# Side-chain replacements in a minibinder for a cyclophilin-like domain

The target was the Cyclophilin TM1367-like domain-containing protein from a Euryarchaeota archaeon.

Target sequence: MKLEISIDGVGPISAEIDETGTETVEELKKSLPLRSTVNRWGSEIYFYVDFKAPLENGARSEMKVGEIAYWPNGPAIAIFFGPTPASSDDKPMAASDCNVIGTVEASPDMLSGARDGASIKVKHI

Starting binder sequence: SYRAYLRSLFSLPPEEGLREVRKFAREFEELVEKYGVPGAEEIRLDIMATISILKQLVARERAEAAQ

Computed backbone of the complex, before any changes:
């Protein structure tokens, strides 16, 4: 499944979502299209969503650059593009376990342009 | 470094971590006022987001305890 993620100040980017039949991905599909606001946490952006899903098999807090994940504790969708305050090295680290749902097609340089408070829109394409 | 400190807060119970980061935020702003801090704006954003994240973890923990 492909999403278009439009972030003011960055422009549209695409994400490839793994269609694993998880509750997380099914609830995400139902929530689209959505609008929210960017929050920054180091080299992570996240935005709150209004759907709930449990932690899935394979949930983790250790992330890779370019991963997009669902954080049940927000609940929020997060995009990781470098170290966060939770990182012990140069790799992304979430504050707690997230369901990794796919990857974005955007460079860390592009994503670093996303300011706190910027508008974000997500739709299926 | 301040990132090593912020990371350490996630090893604490969330309510304790939230208290500690709020104290750190006050102390940070005192240092900025007295001495200036290079990169203060980025550090402040990380502190503020860490507060928000810990508040969500506290809220989740309280909701689970109430079940």
């Amino acid at each position: 499944m492909k999403l278009e993620i439009s972030i003011d100040g960055v422009g549209p980017i695409s994400a490839e979502i793994d269609e694993t039949g998880t509750e997380t991905v099914e609830e995400l599909k139902k929530s689209l299209p959505l609008r929210s606001t960017v929050n920054r946490w180091g080299s992570e952006i996240y935005f709150y969503v209004d759907f709930k899903a449990p932690l899935e098999n394979g949930a983790r807090s250790e992330m890779k650059v370019g991963e997009i994940a669902y954080w049940p504790n927000g609940p929020a969708i997060a995009i990781f593009f470098g170290p966060t305050p939770a990182s012990s090295d140069d790799k992304p680290m979430a504050a707690s376990d997230c369901n990794v749902i796919g990857t974005v097609e955007a460079s860390p340089d592009m994503l670093s342009g996303a300011r706190d408070g910027a508008s974000i829109k997500v739709k299926h394409i | 470094s301040y990132r090593a400190y912020l990371r350490s807060l996630f090893s604490l119970p969330p309510e304790e971590g939230l208290r500690e980061v709020r104290k750190f935020a006050r102390e940070f702003e005192e240092l900025v006022e007295k001495y200036g801090v290079p990169g203060a704006e980025e550090i402040r954003l990380d502190i503020m987001a860490t507060i928000s994240i810990l508040k969500q973890l506290v809220a989740r923990e309280r909701a689970e305890a109430a079940q």

All structures and binding effects described here were predicted by computation rather than measured in the laboratory.

## Step 1: R3K/L57K

Predicted affinity after R3K/L57K stood far below that of the starting design, which remained the running best. Binder Arg3, in helix 1, had only grazed target Gly42, Pro83 and Pro85, while Leu57, in helix 3, had rested against target Trp71 and Asn73. The variant could not be placed reliably on the target. Putting a charge where leucine had covered an aromatic ring may have been costly, but the two replacements could not be judged separately.

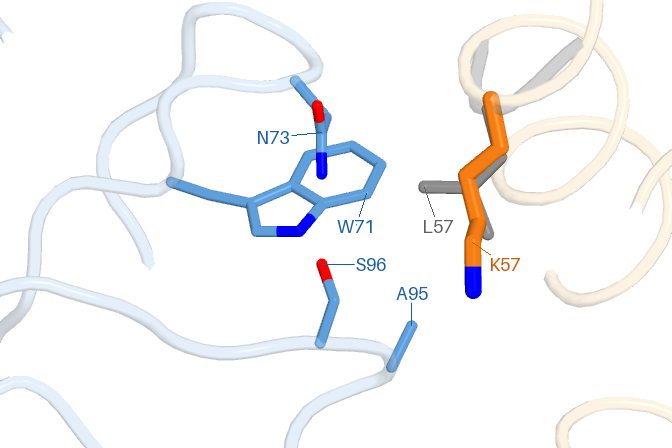
L57K overlaid on the earlier pose near target Trp71 and Asn73, with the old side chain gray, the new one orange and target residues blue. The close-ups each come from a single predicted structure, whose polar contacts are dashed; only those that persist from model to model count as bonds in the text.

## Step 2: I53Q

For the I53Q variant, predicted binding affinity declined, and the starting design was kept. Binder Ile53, in helix 3, had packed against target Trp41 and Trp71; with glutamine, no dependable pose emerged. Isoleucine offers a branched hydrocarbon surface to tryptophan rings, whereas a glutamine amide needs hydrogen-bond partners to repay the cost of leaving water. This site probably supplied them poorly.

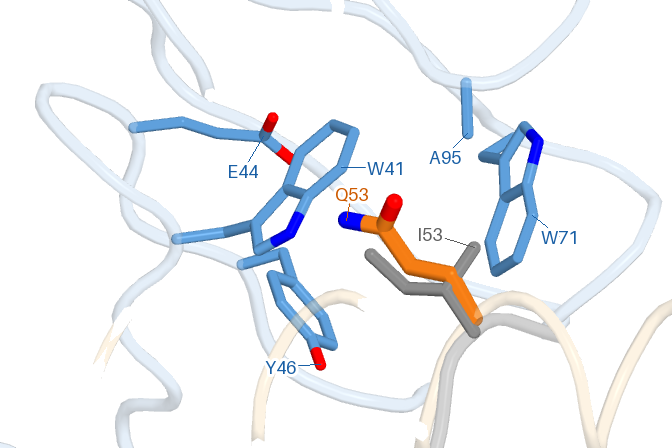
I53Q overlaid on the earlier pose, with target Trp41, Tyr46 and Trp71.

## Step 3: A49S

The computed binding call for A49S was a large gain, making it the running best. Position 49, in binder helix 3, lay against target Trp41 as either alanine or serine. Elsewhere, binder Phe10 gained contact with target Ala86, and binder Gln56 settled against target Asn73, hydrogen-bonding to its backbone. Hydrogen bonds from binder Asp46 to the target Gly42 backbone and from binder Arg60 to target Asn73 disappeared.

Serine adds a hydroxyl while staying small, so it may have subtly reseated the helix. Its own contacts did not explain the size of the gain.

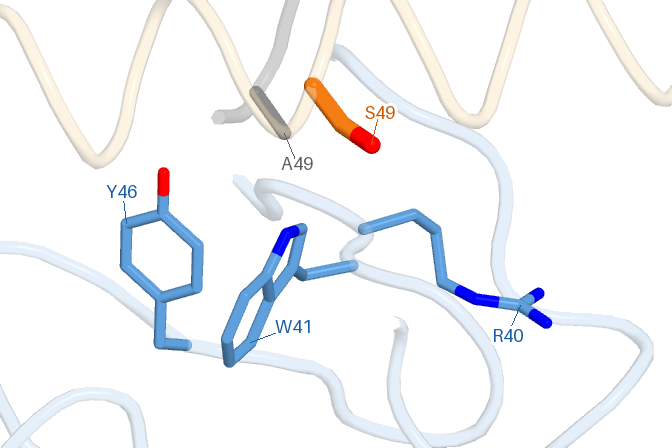
A49S beside target Arg40, Trp41 and Tyr46.

## Step 4: S52K/I53Q

Versus the running best, the S52K/I53Q variant was predicted to be a much weaker binder, and it was dropped. In helix 3, binder Ser52 had just brushed target Tyr46, while Ile53 now sat against target Trp41, Tyr46 and Trp71. The variant had no trustworthy pose. Because I53Q had already been unfavorable, this result said little about the lysine.

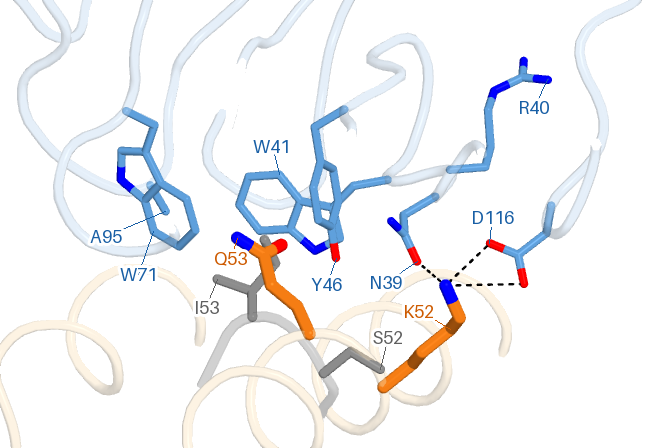
S52K/I53Q among target Asn39, Trp41, Tyr46, Trp71 and Asp116.

## Step 5: I53Q

With I53Q alone, this time on the A49S background, modelled affinity fell far below that of the running best. Binder Ile53 had nestled among three target aromatics, and glutamine again left the pose uncertain. This replacement was therefore sufficient for a loss like that in step 4, and it was not kept.

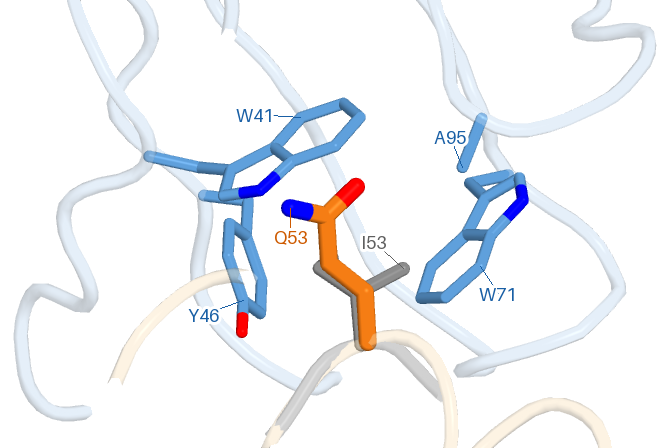
I53Q overlaid on the earlier pose, near target Trp41, Tyr46, Trp71 and Ala95.

## Step 6: R7T

For the R7T variant, expected affinity declined sharply, so arginine stayed. From helix 1, binder Arg7 had reached a target loop, lying against Ala86 and Ser88 and hydrogen-bonding to the Ser87 backbone. No convincing arrangement was found with threonine. Its short, branched side chain probably could not span the gap, and it is also less comfortable in a helix.

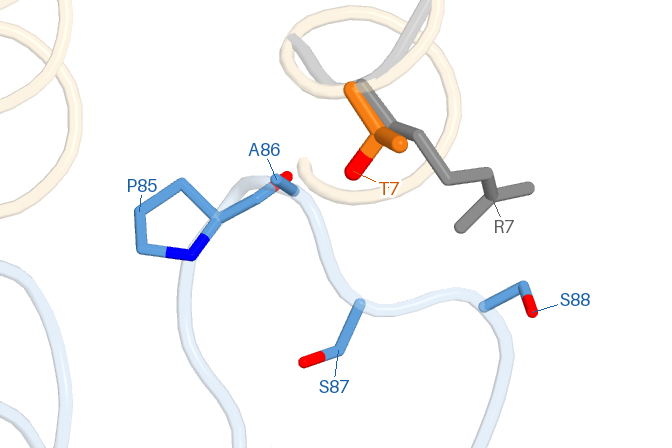
R7T overlaid on the earlier pose, beside the target loop from Pro85 to Ser88.

## Step 7: L12M/I53E

The predicted call for L12M/I53E was a heavy loss, leaving the running best unchanged. Binder Leu12, in a loop, had made no lasting target contact, whereas Ile53 had occupied the aromatic patch. The variant's position on the target was unresolved. Burying a carboxylate is usually even costlier than burying an amide, so Glu53 was the likelier cause, although Met12 was not tested alone.

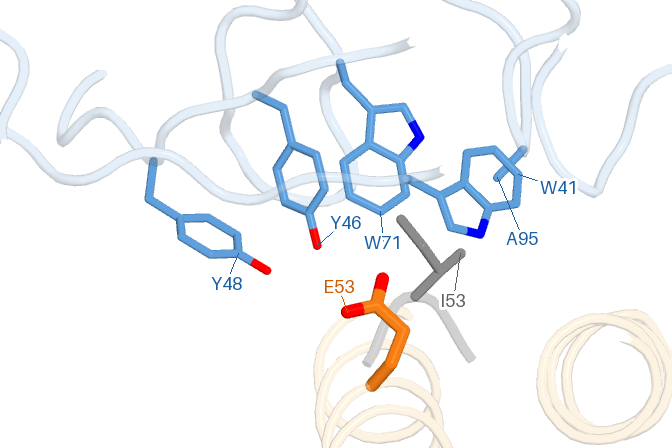
I53E overlaid on the earlier pose, with target Trp41, Tyr46, Tyr48 and Trp71.

## Step 8: S11D

Compared with the running best, S11D was predicted to be the stronger binder, and it was carried forward with A49S. Neither serine nor aspartate at this helix 1 position touched the target consistently. Binder Arg60 gained contact with target Pro75, while binder Arg7, Phe10 and Gln56 lost their packing against target Ser88, Ala86 and Trp71, respectively. These shifts offered no clear explanation, and the benefit may have been indirect.

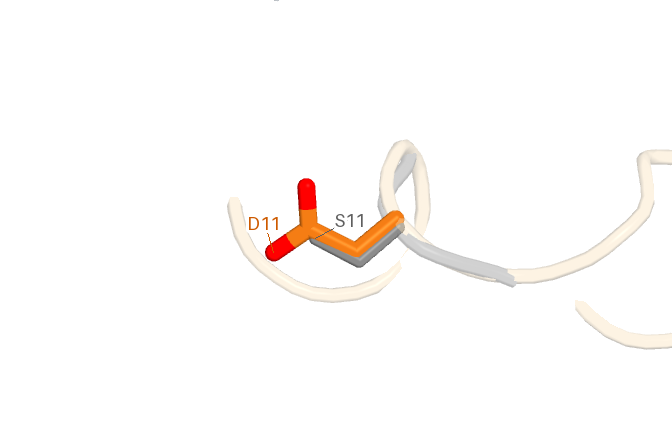
S11D with the old binder overlaid on the new pose and no target residue close enough to draw.

## Step 9: A4E/S52K

Computed affinity after A4E/S52K stood above that of the running best, and both replacements joined S11D/A49S. Neither binder Ala4 nor Ser52 had held a steady target contact in the preceding design. Now Glu4, in helix 1, leaned on target Ser88, while Lys52 hydrogen-bonded to target Asn39 and formed a salt bridge with target Asp116. Binder Arg60 lost its contact with target Pro75.

Lysine's long, flexible chain ends in a positive charge, a plausible match for an amide and a carboxylate beyond serine's reach. Still, the gain belonged to the pair of replacements.

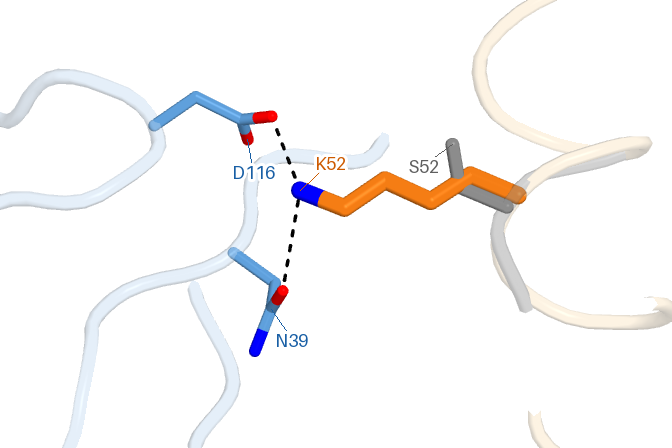
S52K with target Asn39 and Asp116.

## Step 10: E4A/F10Y

For the E4A/F10Y variant, predicted affinity dropped steeply, and it was set aside. Binder Glu4 had touched target Ser88, and Phe10, in helix 1, had packed against target Trp41 and Ala95. The variant gave no reliable pose. Tyrosine's added hydroxyl may have fitted badly against these nonpolar neighbors, but the simultaneous removal of Glu4 could also have mattered.

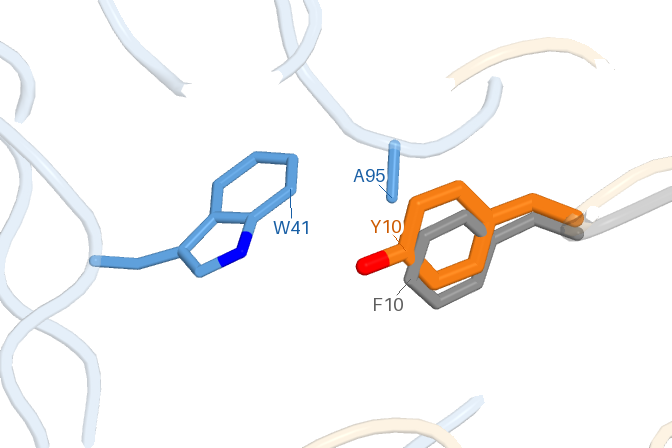
F10Y beside target Trp41 and Ala95.

## Step 11: F10S/K52R

The modelled binding call for F10S/K52R was a large loss, so neither replacement was retained. The binder adopted a different pose, in which Ser10 lacked phenylalanine's packing against target Trp41 and Ala95, and Arg52 lacked lysine's links to target Asn39 and Asp116. Removing the large ring plausibly undermined the original fit. Arginine preserved the positive charge, but with the whole binder repositioned, this was no clean test of whether it could stand in for lysine.

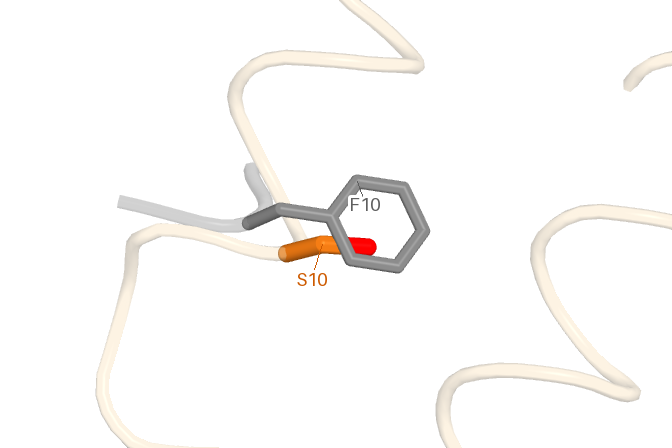
F10S with the old binder overlaid on the new pose and no target residue within drawing range.

## Step 12: T50L/L57R

Against the running best, T50L/L57R was expected to bind far more weakly, and it was discarded. In helix 3, binder Thr50 had hydrogen-bonded to target Trp41, and Leu57 had covered target Trp71. No clear binding arrangement remained. Leucine has no hydroxyl to make that hydrogen bond, and arginine put a charge at a hydrophobic contact, as lysine had in step 1. Either change could have been responsible.

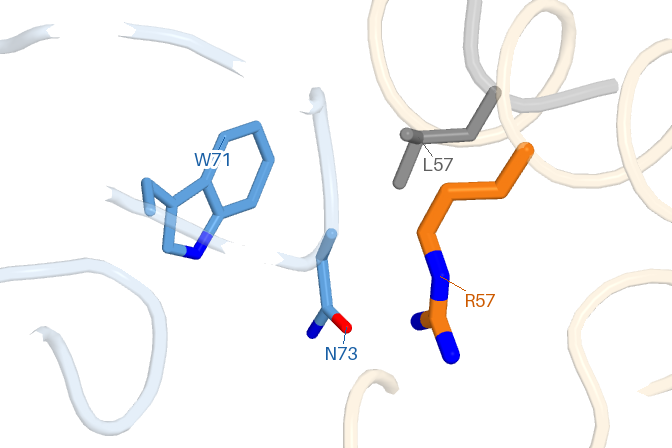
L57R near target Trp71 and Asn73.

## Step 13: D46G/I53Q

Predicted affinity after D46G/I53Q stood well below that of the running best, which was retained. Binder Asp46, in helix 3, had rested on target Pro85, and Ile53 on the aromatic patch. The variant took up another pose, with neither new residue in steady contact. Glycine removes a side chain and tends to loosen helices, but I53Q had been harmful alone, so the importance of Asp46 stayed uncertain.

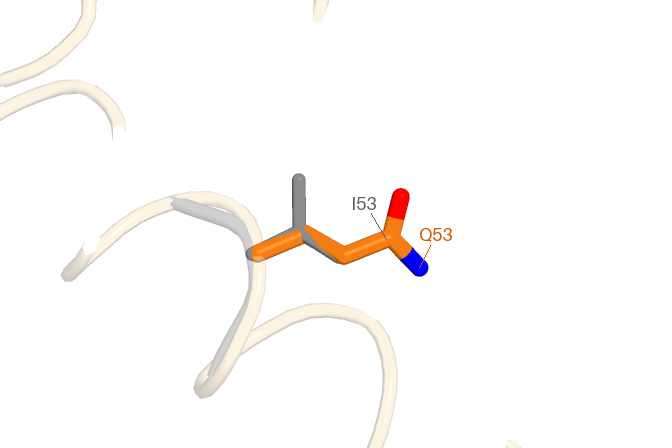
I53Q with the old binder overlaid on the new pose and no target residue near enough to show.

## Step 14: K52T

For the K52T variant, computed affinity declined, and lysine was kept. Binder Thr52 made no persistent target contact, giving up the hydrogen bond to target Asn39 and the salt bridge to target Asp116. Threonine is short and uncharged, like the original serine. This single replacement supported the inference that Lys52 had contributed to the gain in step 9.

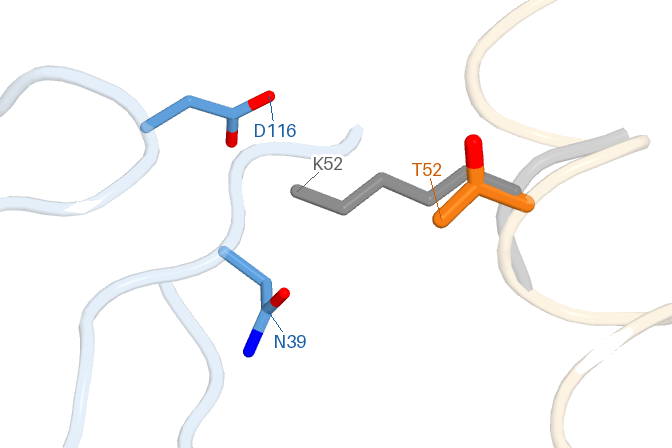
K52T with target Asn39 and Asp116.

## Step 15: R3K

The predicted call for R3K was a substantial loss, and it was not adopted. Binder Arg3 had by now been packing against target Pro85 and Ser87, whereas lysine only skimmed the target loop from Thr84 to Ser87. New contacts joined binder Arg7 to target Ala95, binder Phe10 to target Trp71 and binder Gln56 to target Asn39, but did not make up for it.

Since the charge was preserved, arginine's greater reach and flat guanidinium group probably mattered. R3K could thus have contributed to the loss in step 1 as well.

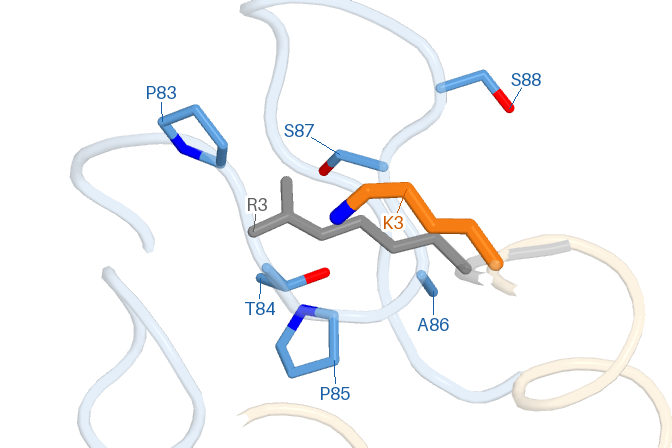
R3K beside the target loop from Pro83 to Ser88.

## Step 16: K52Y

Versus the running best, K52Y was modelled as a far weaker binder, and it was dropped. Binder Tyr52 still hydrogen-bonded to target Asn39, but its neutral side chain could not form the salt bridge with target Asp116. The loss exceeded that with threonine, which had made neither interaction, so the rigid ring may have carried a cost of its own.

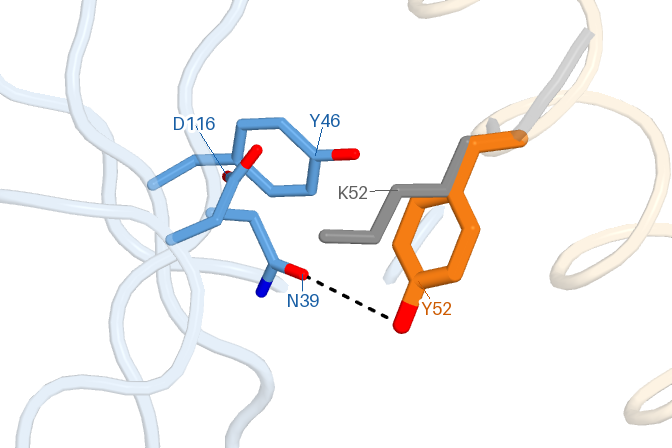
K52Y among target Asn39, Tyr46 and Asp116.

## Step 17: K52W

Expected affinity after K52W stood far below that of the running best, so Lys52 remained. Like tyrosine, binder Trp52 kept a hydrogen bond to target Asn39 and lost the salt bridge to target Asp116. Together, the two aromatic variants suggested that this hydrogen bond could not compensate for exchanging a slender, charged side chain for a bulky, neutral one.

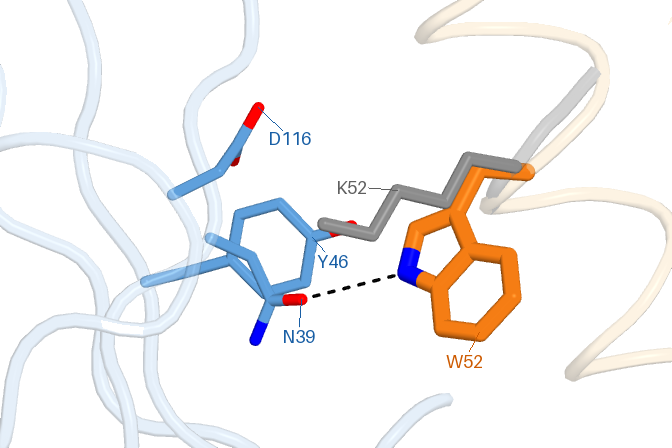
K52W among target Asn39, Tyr46 and Asp116.

## What this target wants from a binder

The best design overall came from step 9 and carried A4E/S11D/A49S/S52K. It was predicted to bind far better than the starting design, with a confidently modelled interface.

Final binder sequence: SYREYLRSLFDLPPEEGLREVRKFAREFEELVEKYGVPGAEEIRLDIMSTIKILKQLVARERAEAAQ

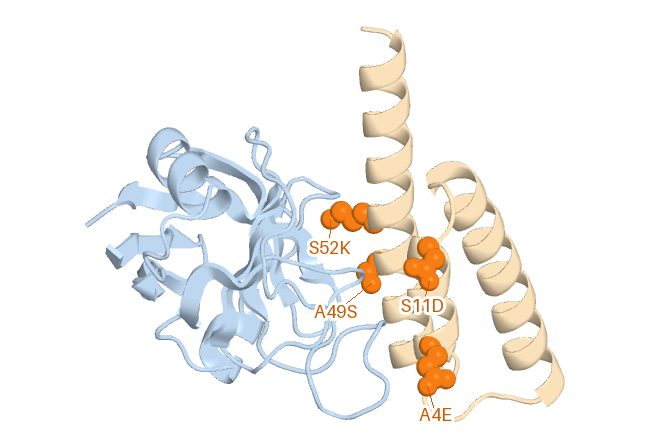
The final complex, with the target pale blue, the binder pale orange and side chains that differ from the start as orange spheres.

The predictions favored hydrophobic cover for the target's aromatic strand residues: binder Ile53 against Trp41, Tyr46 and Trp71, Phe10 against Trp41 and Ala95, and Leu57 against Trp71. The evidence was firmest at position 53, where glutamine alone was harmful; positions 10 and 57 were changed only in pairs. Beside target Trp41, the favored design used small hydroxyl-bearing residues, with binder Ser49 packing and Thr50 hydrogen-bonding.

Around this core, the predictions favored long, positive side chains. Binder Lys52 linked target Asn39 and Asp116, and Arg3 lay along target Pro85 and Ser87. In the final model, binder Arg7 packed against target Ala86 and Met93 and hydrogen-bonded to Ser61 and the Ala94 backbone. Binder Glu4, Asp46, Gln56 and Arg60 also touched the target, though their individual value was not isolated, and Asp11 was favored without a direct contact.

The predictions argued against polar or charged residues on the aromatic patch, shortening binder Arg7 to threonine, putting neutral or aromatic residues at position 52, and treating lysine as equivalent to arginine at position 3.